The target is a DUF1877 family protein from Promicromonosporaceae.

Target sequence, possibly a single domain of the protein: MGMIHCEYARLAADDFDKARTDLTWALEHIDELAGEWTQVDLPAKEARYFSIGTVWGPLHTVLRVHGGMPVDPVHGGAALASTGGITPARYLGPEDVEKAAAFLVGTSFDILAPLAVADHVCDEDVCPDPAEHAAETDAALLAEAYGELAAFYGAAAEAGDAVVLMLN

Starting nanobody, numbered sequentially along the chain: QVQLVETGGGLVQPGGSLKLSCAASGSISSIRFYGWYRQAPGKQRELVATMNSLGRTKSEDSVKGRFTISRDNAKNTVYLQMNSLKPEDTAVYYCNAVEIGRRPIDYWGQGTQVTVSS

Here is the predicted structure of the unmutated complex.
Amino acid sequence: MGMIHCEYARLAADDFDKARTDLTWALEHIDELAGEWTQVDLPAKEARYFSIGTVWGPLHTVLRVHGGMPVDPVHGGAALASTGGITPARYLGPEDVEKAAAFLVGTSFDILAPLAVADHVCDEDVCPDPAEHAAETDAALLAEAYGELAAFYGAAAEAGDAVVLMLN
Amino acid sequence: QVQLVETGGGLVQPGGSLKLSCAASGSISSIRFYGWYRQAPGKQRELVATMNSLGRTKSEDSVKGRFTISRDNAKNTVYLQMNSLKPEDTAVYYCNAVEIGRRPIDYWGQGTQVTVSS
């Protein structure tokens, strides 16, 4: 199985409304945001597109073990309308983005760090090669990814944006 | 790893045309974007055209209408068709491929010289 990355896009209210009714437009718009992101090195709190790479799996496991999330900021939300045969993107509407941001900002990685020990960080559904994932569960990398995810969601919440979540 | 090899550069008169080729090899299934950049002597490298994984293309204003990026998936080759060439287009042209990991990962070819002069 190849490496799967989790990527995120912020959508303002008008774009979010359109994305929910026009999937083709949504995918093209999100890809444009990705392209712009690759060309301009913006910090997570300023960017409208963000990738946490493959550490999404270990991070997701740590957060699920910790519990207490009102919504799943890593790979939760509702599916966008599917055309079949395409891996569905997911979305959190603005209210859910606010909840996700409050949770991430309010939950220090220091509390999560003990849960990032190797025994808990590999989800069988998304990590069929534990040795490969062990190299990616470096606590420092996980802490950095968590901080960036929190900054991204915080900025999205402040703006009233929705967030689209994608496995690529 | 991704390897990119440019060909097709050369000397051409103003108003002429050239077609640059970029052969991609290696782990190319992970590439999200292809692009062409150019760097004139004493200038910063600048974007010329991009193509996303769905085939949607975009050319920068300075070359819009004259340069077109395209792709042949069977040959894993990206092209830059350059028409109505001007002396200002003289530069080394670089093929670029972008993979998205935790950060964008750029791969570059070695470049091919395009010279437009009388």

All structures and outcomes described here are computed predictions of the interface and its quality, and none has been checked by experiment.

The first trial combines R32Q in the binder's CDR1 with R102V in CDR3, and is computed to be strongly unfavorable. In the starting design, R32 forms a salt bridge with target E7, while R102 lies against target I52 and A145 and pairs with E148. Glutamine and valine carry no charge, and valine is much shorter than arginine. The variant has no reliable predicted pose, so the loss of charge pairing is only a likely cause. The starting nanobody remains the working design.

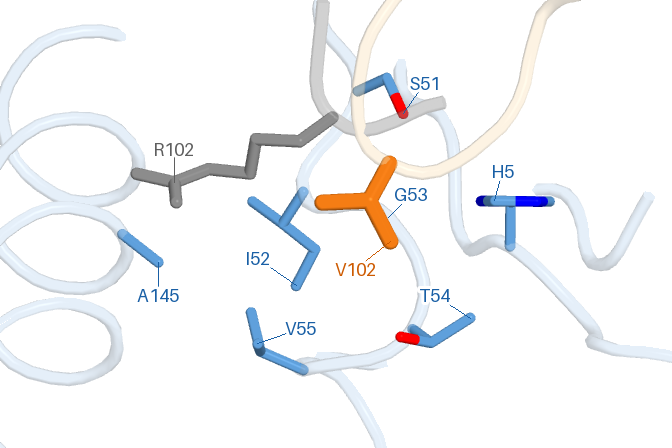
R102V laid onto the earlier pose near target I52 and A145, with the old side chain gray, the new one orange and target residues blue. Dashes in these pictures mark polar contacts in a single prediction; only those that persist from model to model count as bonds in the text.

The CDR3 substitutions V98A and I100T are together computed to be highly unfavorable. Binder V98 rests on target T38, and I100 on both W37 and T38. Each replacement removes nonpolar surface that met this target helix, which may be why the variant cannot be placed with confidence.

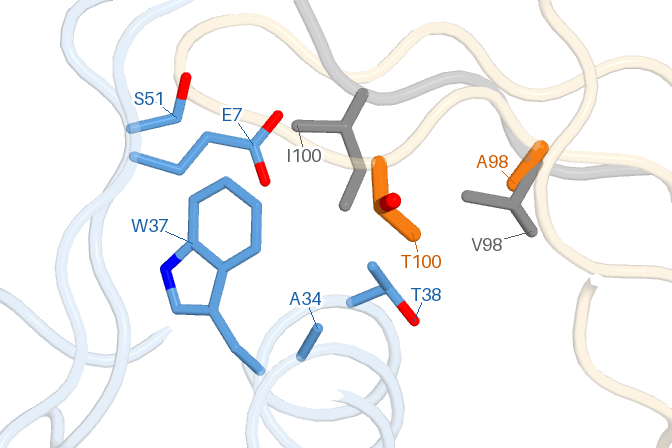
V98A and I100T laid onto the earlier pose, near target W37 and T38.

For F33W in CDR1 with R103S in CDR3, the computed effect is also very unfavorable. The binder's F33 ring lies across target D31, A34, G35 and T38, where the small alanine and glycine let it approach the helix closely. Binder R103 pairs with target E148. No dependable pose emerges to show whether the bulkier ring or the missing charge matters more.

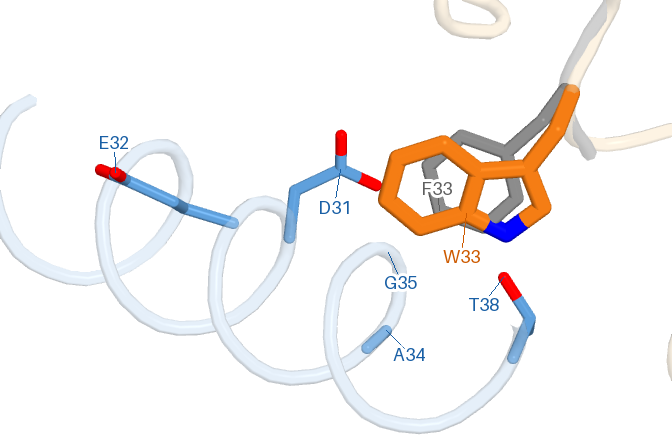
F33W superimposed on the earlier pose beside target D31, A34, G35 and T38.

Made alone, I100V is computed to be strongly unfavorable. Valine keeps the branching and nonpolar character of isoleucine with one carbon fewer, yet the binder no longer has a well-defined position. The packing against target W37 and T38 appears to depend on the full reach of the side chain, so a chemically conservative substitution can still be a large one for the interface.

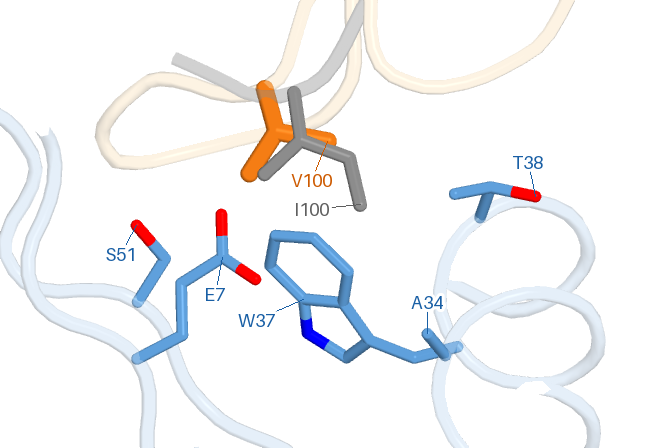
I100V with target E7, W37 and T38.

A trial of F33V with I100R gives a sharply unfavorable computed result. Valine lacks the broad ring that covered target A34 and G35, and arginine brings a charge to the place where isoleucine met target W37 and T38. Either could upset the packing, and the pose is too uncertain to separate their effects.

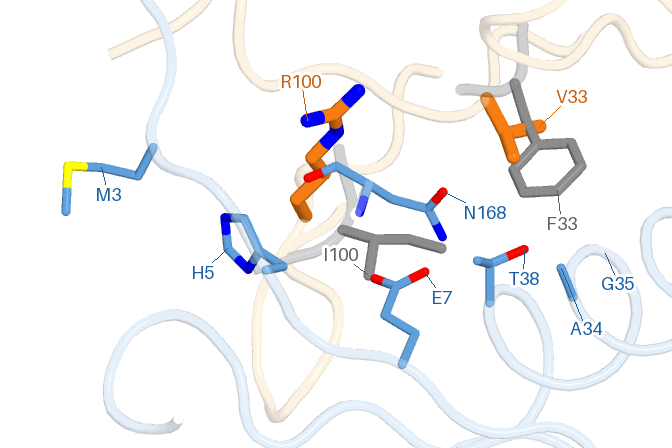
F33V and I100R among target H5, E7, A34, G35 and T38.

The single substitution F33S is computed to be highly unfavorable. A small, polar serine cannot cover the stretch of target helix from D31 to T38 as phenylalanine does, and no convincing bound arrangement is predicted. Since nothing else changes, this trial shows that the modelled interface depends on binder F33 itself.

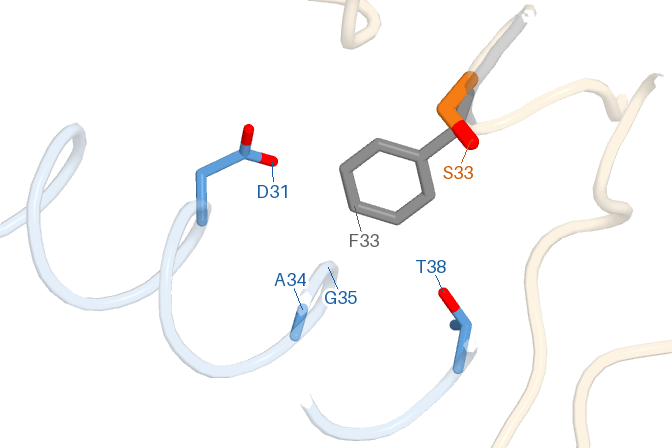
F33S laid onto the earlier pose, facing target D31, A34, G35 and T38.

With V98T, the computed effect is about neutral. Threonine has nearly the shape of valine and keeps the packing on target T38, suggesting that this position accepts a hydroxyl when size is preserved. Elsewhere, binder R56 gains a salt bridge to target E28 without a clear overall benefit. The substitution is not adopted.

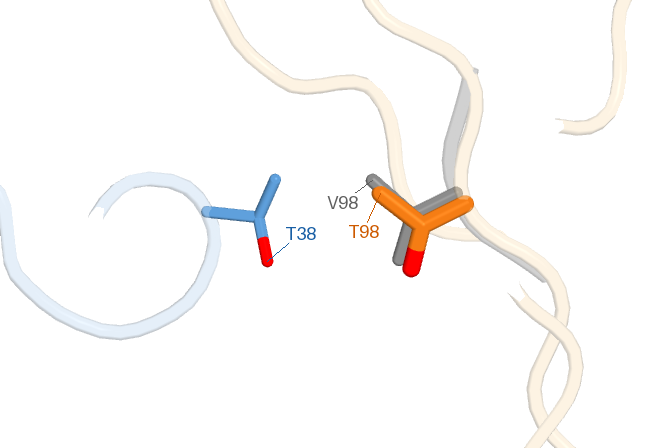
V98T next to target T38.

Changing the CDR1 neighbors together, as R32L and F33Y, is computed to be strongly unfavorable. Leucine cannot replace the salt bridge to target E7, and tyrosine adds a hydroxyl to a ring already close to the target helix. Both are plausible costs, but the variant yields no trustworthy pose in which to examine them.

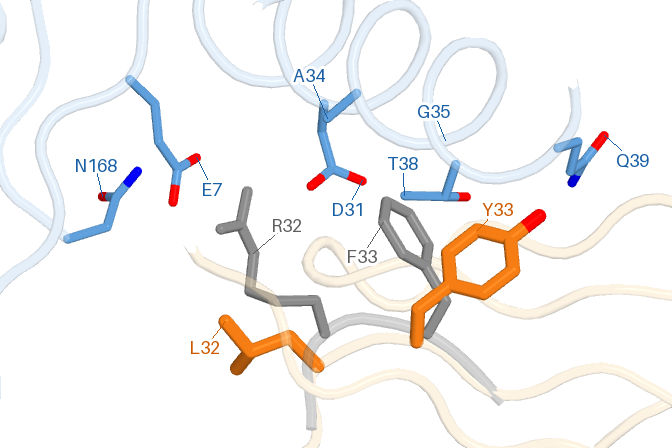
R32L and F33Y overlaid on the earlier pose, with target E7, A34, G35 and T38.

T50L in CDR2, paired with R102N, comes out as very unfavorable in the computation. Binder T50 has no persistent target contact, whereas R102 offers a long aliphatic stem to target I52 and A145 and a charged tip to E148. Short, neutral asparagine is a poor substitute for either part. The placement of the variant is uncertain, however, and an indirect effect of L50 cannot be excluded.

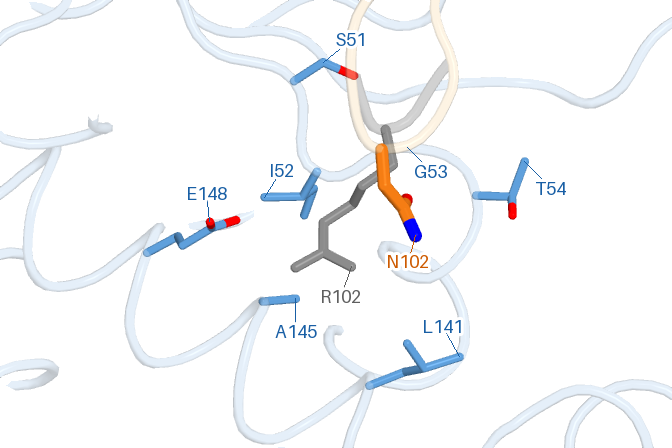
R102N near target I52, A145 and E148.

The combination of R56L in CDR2 and G101R in CDR3 is computed to be favorable. Where R56 only grazed target E28, leucine packs against it. R101 retains the backbone hydrogen bond that glycine made to target S51 and adds side-chain packing on target H5. The gain may therefore come from added contact surface, at either position or both. The two substitutions enter the working design.

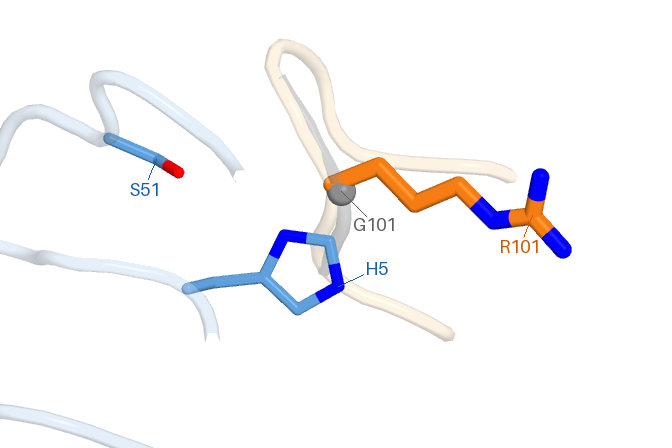
G101R with target H5 and S51.

On this background, F33Y with P104R in CDR3 is computed to be highly unfavorable. Binder P104 sits against target W37 and T38, and its ring also restricts the loop backbone. Flexible, charged arginine would alter both roles. Tyrosine at position 33 again appears in a variant with no reliable pose, although it has not been tested alone.

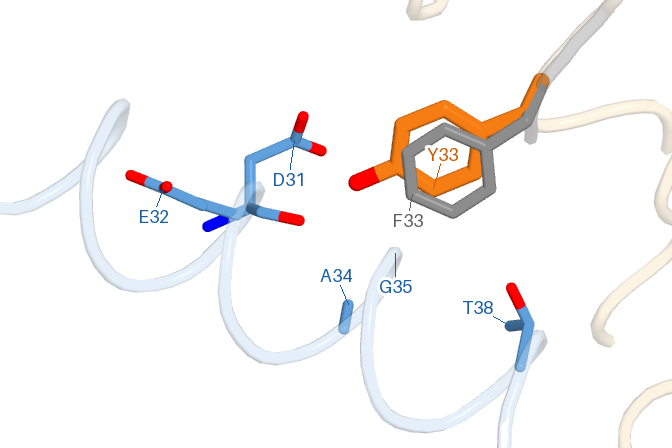
F33Y laid onto the earlier pose along target D31, A34, G35 and T38.

The computed outcome of D106H, in CDR3, is favorable. The aspartate made no lasting contact with the target, while histidine forms a hydrogen bond to the backbone of target T38. That bond probably helps, as may the removal of a negative charge from a binder facing an acidic surface. H106 is carried forward.

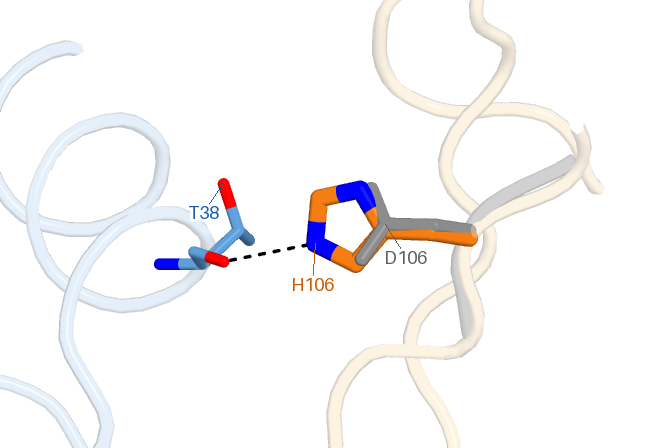
D106H beside target T38.

Introducing F33N and V98I together is computed to be strongly unfavorable. I98 still packs on target T38, but N33 merely brushes target D31 and gives up the contacts with A34, G35 and T38. New interactions appear elsewhere: binder R32 meets target N168, binder Y37 hydrogen-bonds to target Q39, and binder I100 makes a backbone hydrogen bond to target H5. They do not compensate, and the earlier F33S result makes the missing ring the likelier cause.

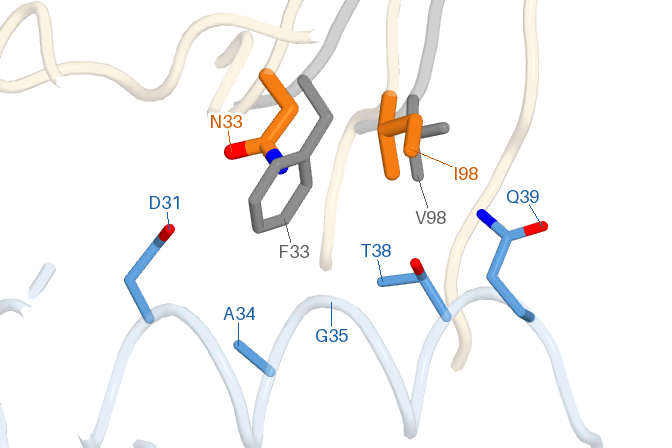
F33N and V98I with target D31, A34, G35, T38 and Q39.

In CDR2, N52S with L54R is computed to be favorable. Serine preserves the hydrogen bond and packing that asparagine made with target D31. L54 had no stable contact, but arginine lies against target L27 and D31 and forms a salt bridge with the latter. Binder F33 loses its own contact with D31. The new charge pair is an appealing explanation, though the smaller serine may also contribute, and both substitutions join the working design.

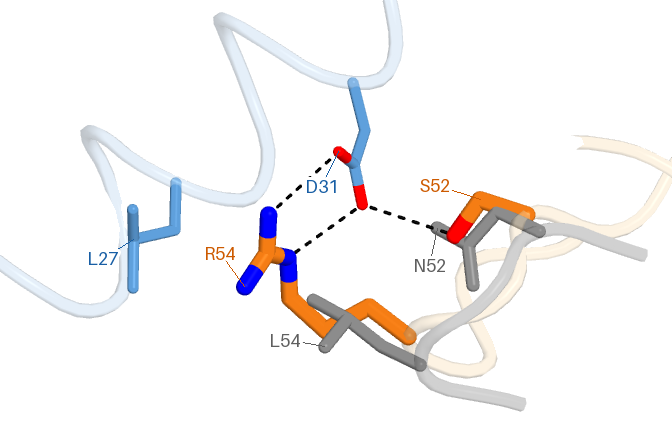
N52S and L54R near target L27 and D31.

A strongly unfavorable result is computed for R54Y with R102M. Y54 leaves target L27 and D31, instead packing on target T87 and hydrogen-bonding to T87 and N168. M102 keeps the packing on target I52 and A145 and extends it to L141 and E144, but loses the salt bridges that R102 now makes with E144 and E148. Added packing and neutral hydrogen bonds apparently cannot repay the combined loss of charge pairing.

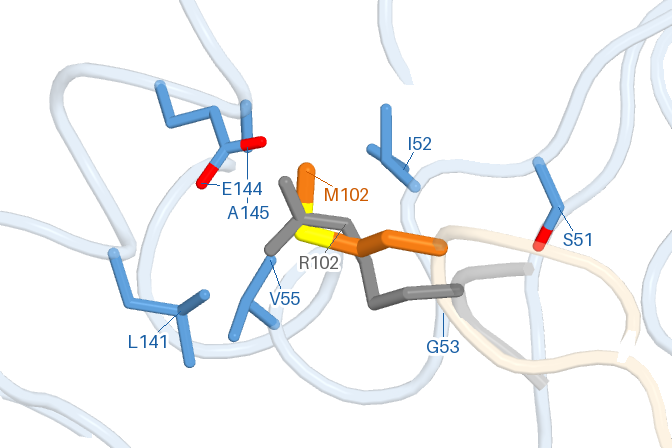
R102M among target I52, L141, E144 and A145.

When V98T is tried in the current working design, it is again computed to make little difference. Either side chain rests on target T38, supporting the view that shape matters more than polarity here. Valine is retained.

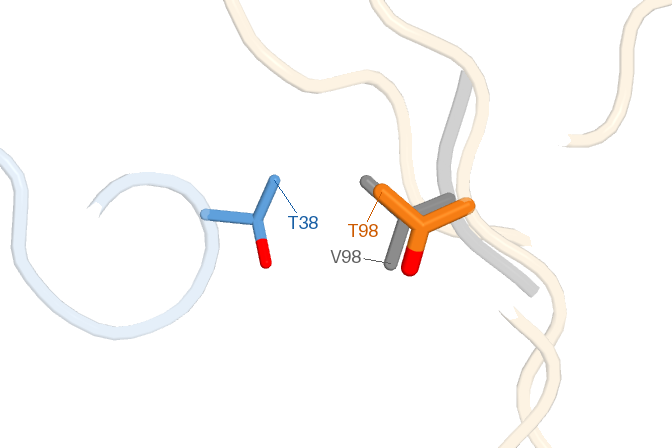
V98T and target T38.

R32N with the reversion R54L is computed to be unfavorable. N32 has no steady contact to replace the salt bridge to target E7. L54 still touches target D31 but loses the charge pair and the contact with L27, and binder S52 no longer packs on D31. The result fits a preference for positive charge opposite these acidic residues, without showing how the cost is divided. Both arginines stay.

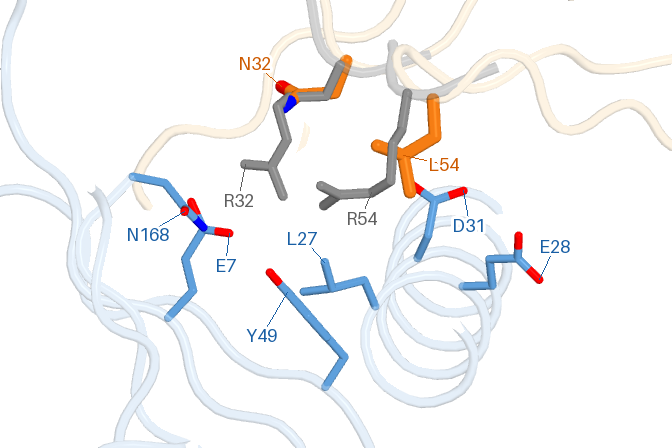
R32N and R54L with target E7, L27 and D31.

For L56V with R102K, the computed outcome is essentially unchanged. Valine remains against target E28 and exchanges a contact with E32 for one with D31. Lysine loses the packing on target A145 but keeps that on I52, along with the salt bridges to E144 and E148. A long, positively charged side chain seems to be what position 102 needs. Neither substitution is carried forward.

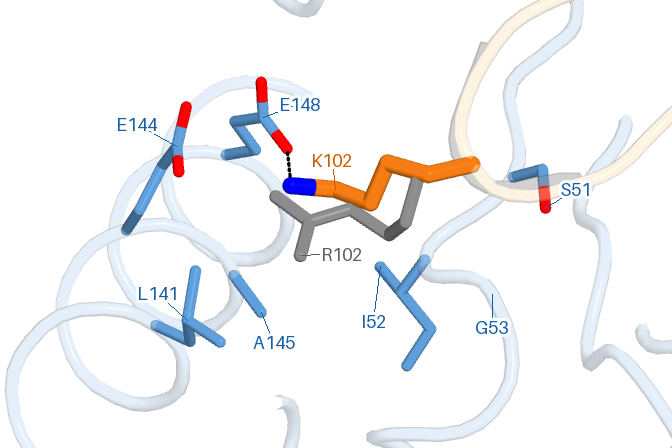
R102K near target I52, E144, A145 and E148.

The best design overall carries N52S, L54R, R56L, G101R and D106H. Its interface is predicted with confidence and is computed to be far more favorable than that of the starting nanobody.

Final sequence: QVQLVETGGGLVQPGGSLKLSCAASGSISSIRFYGWYRQAPGKQRELVATMSSRGLTKSEDSVKGRFTISRDNAKNTVYLQMNSLKPEDTAVYYCNAVEIRRRPIHYWGQGTQVTVSS

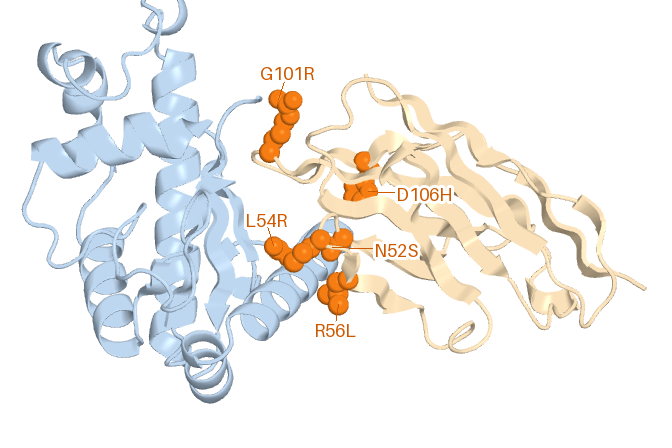
The whole final complex, with the target pale blue, the binder pale orange and the side chains that differ from the start as orange spheres.

The predictions favor a binder that fits closely against the target helix around A34, G35, W37 and T38. That fit comes from phenylalanine at binder position 33 and isoleucine at 100, each supported by a single substitution, together with proline at 104 and a small branched residue, valine or threonine, at 98. Shrinking F33 or I100 is best avoided, and every variant that replaces F33, even with another aromatic residue, is computed to be much poorer, though most carry a second substitution.

Around this center, the predictions favor long, positive side chains opposite the target's acidic residues: binder R32 at target E7, R54 at D31, arginine or lysine at 102 facing E144 and E148, and R103 at E148. Every variant that neutralizes one of these fares worse, always in combination with another change. Positive charge is not needed everywhere, since a nonpolar leucine or valine serves at binder position 56 against target E28. The favored interface is completed by a small polar residue at 52 that hydrogen-bonds to target D31, an arginine at 101 that reaches target H5 while keeping the backbone bond to S51, and a histidine in place of aspartate at 106 that engages the backbone of target T38.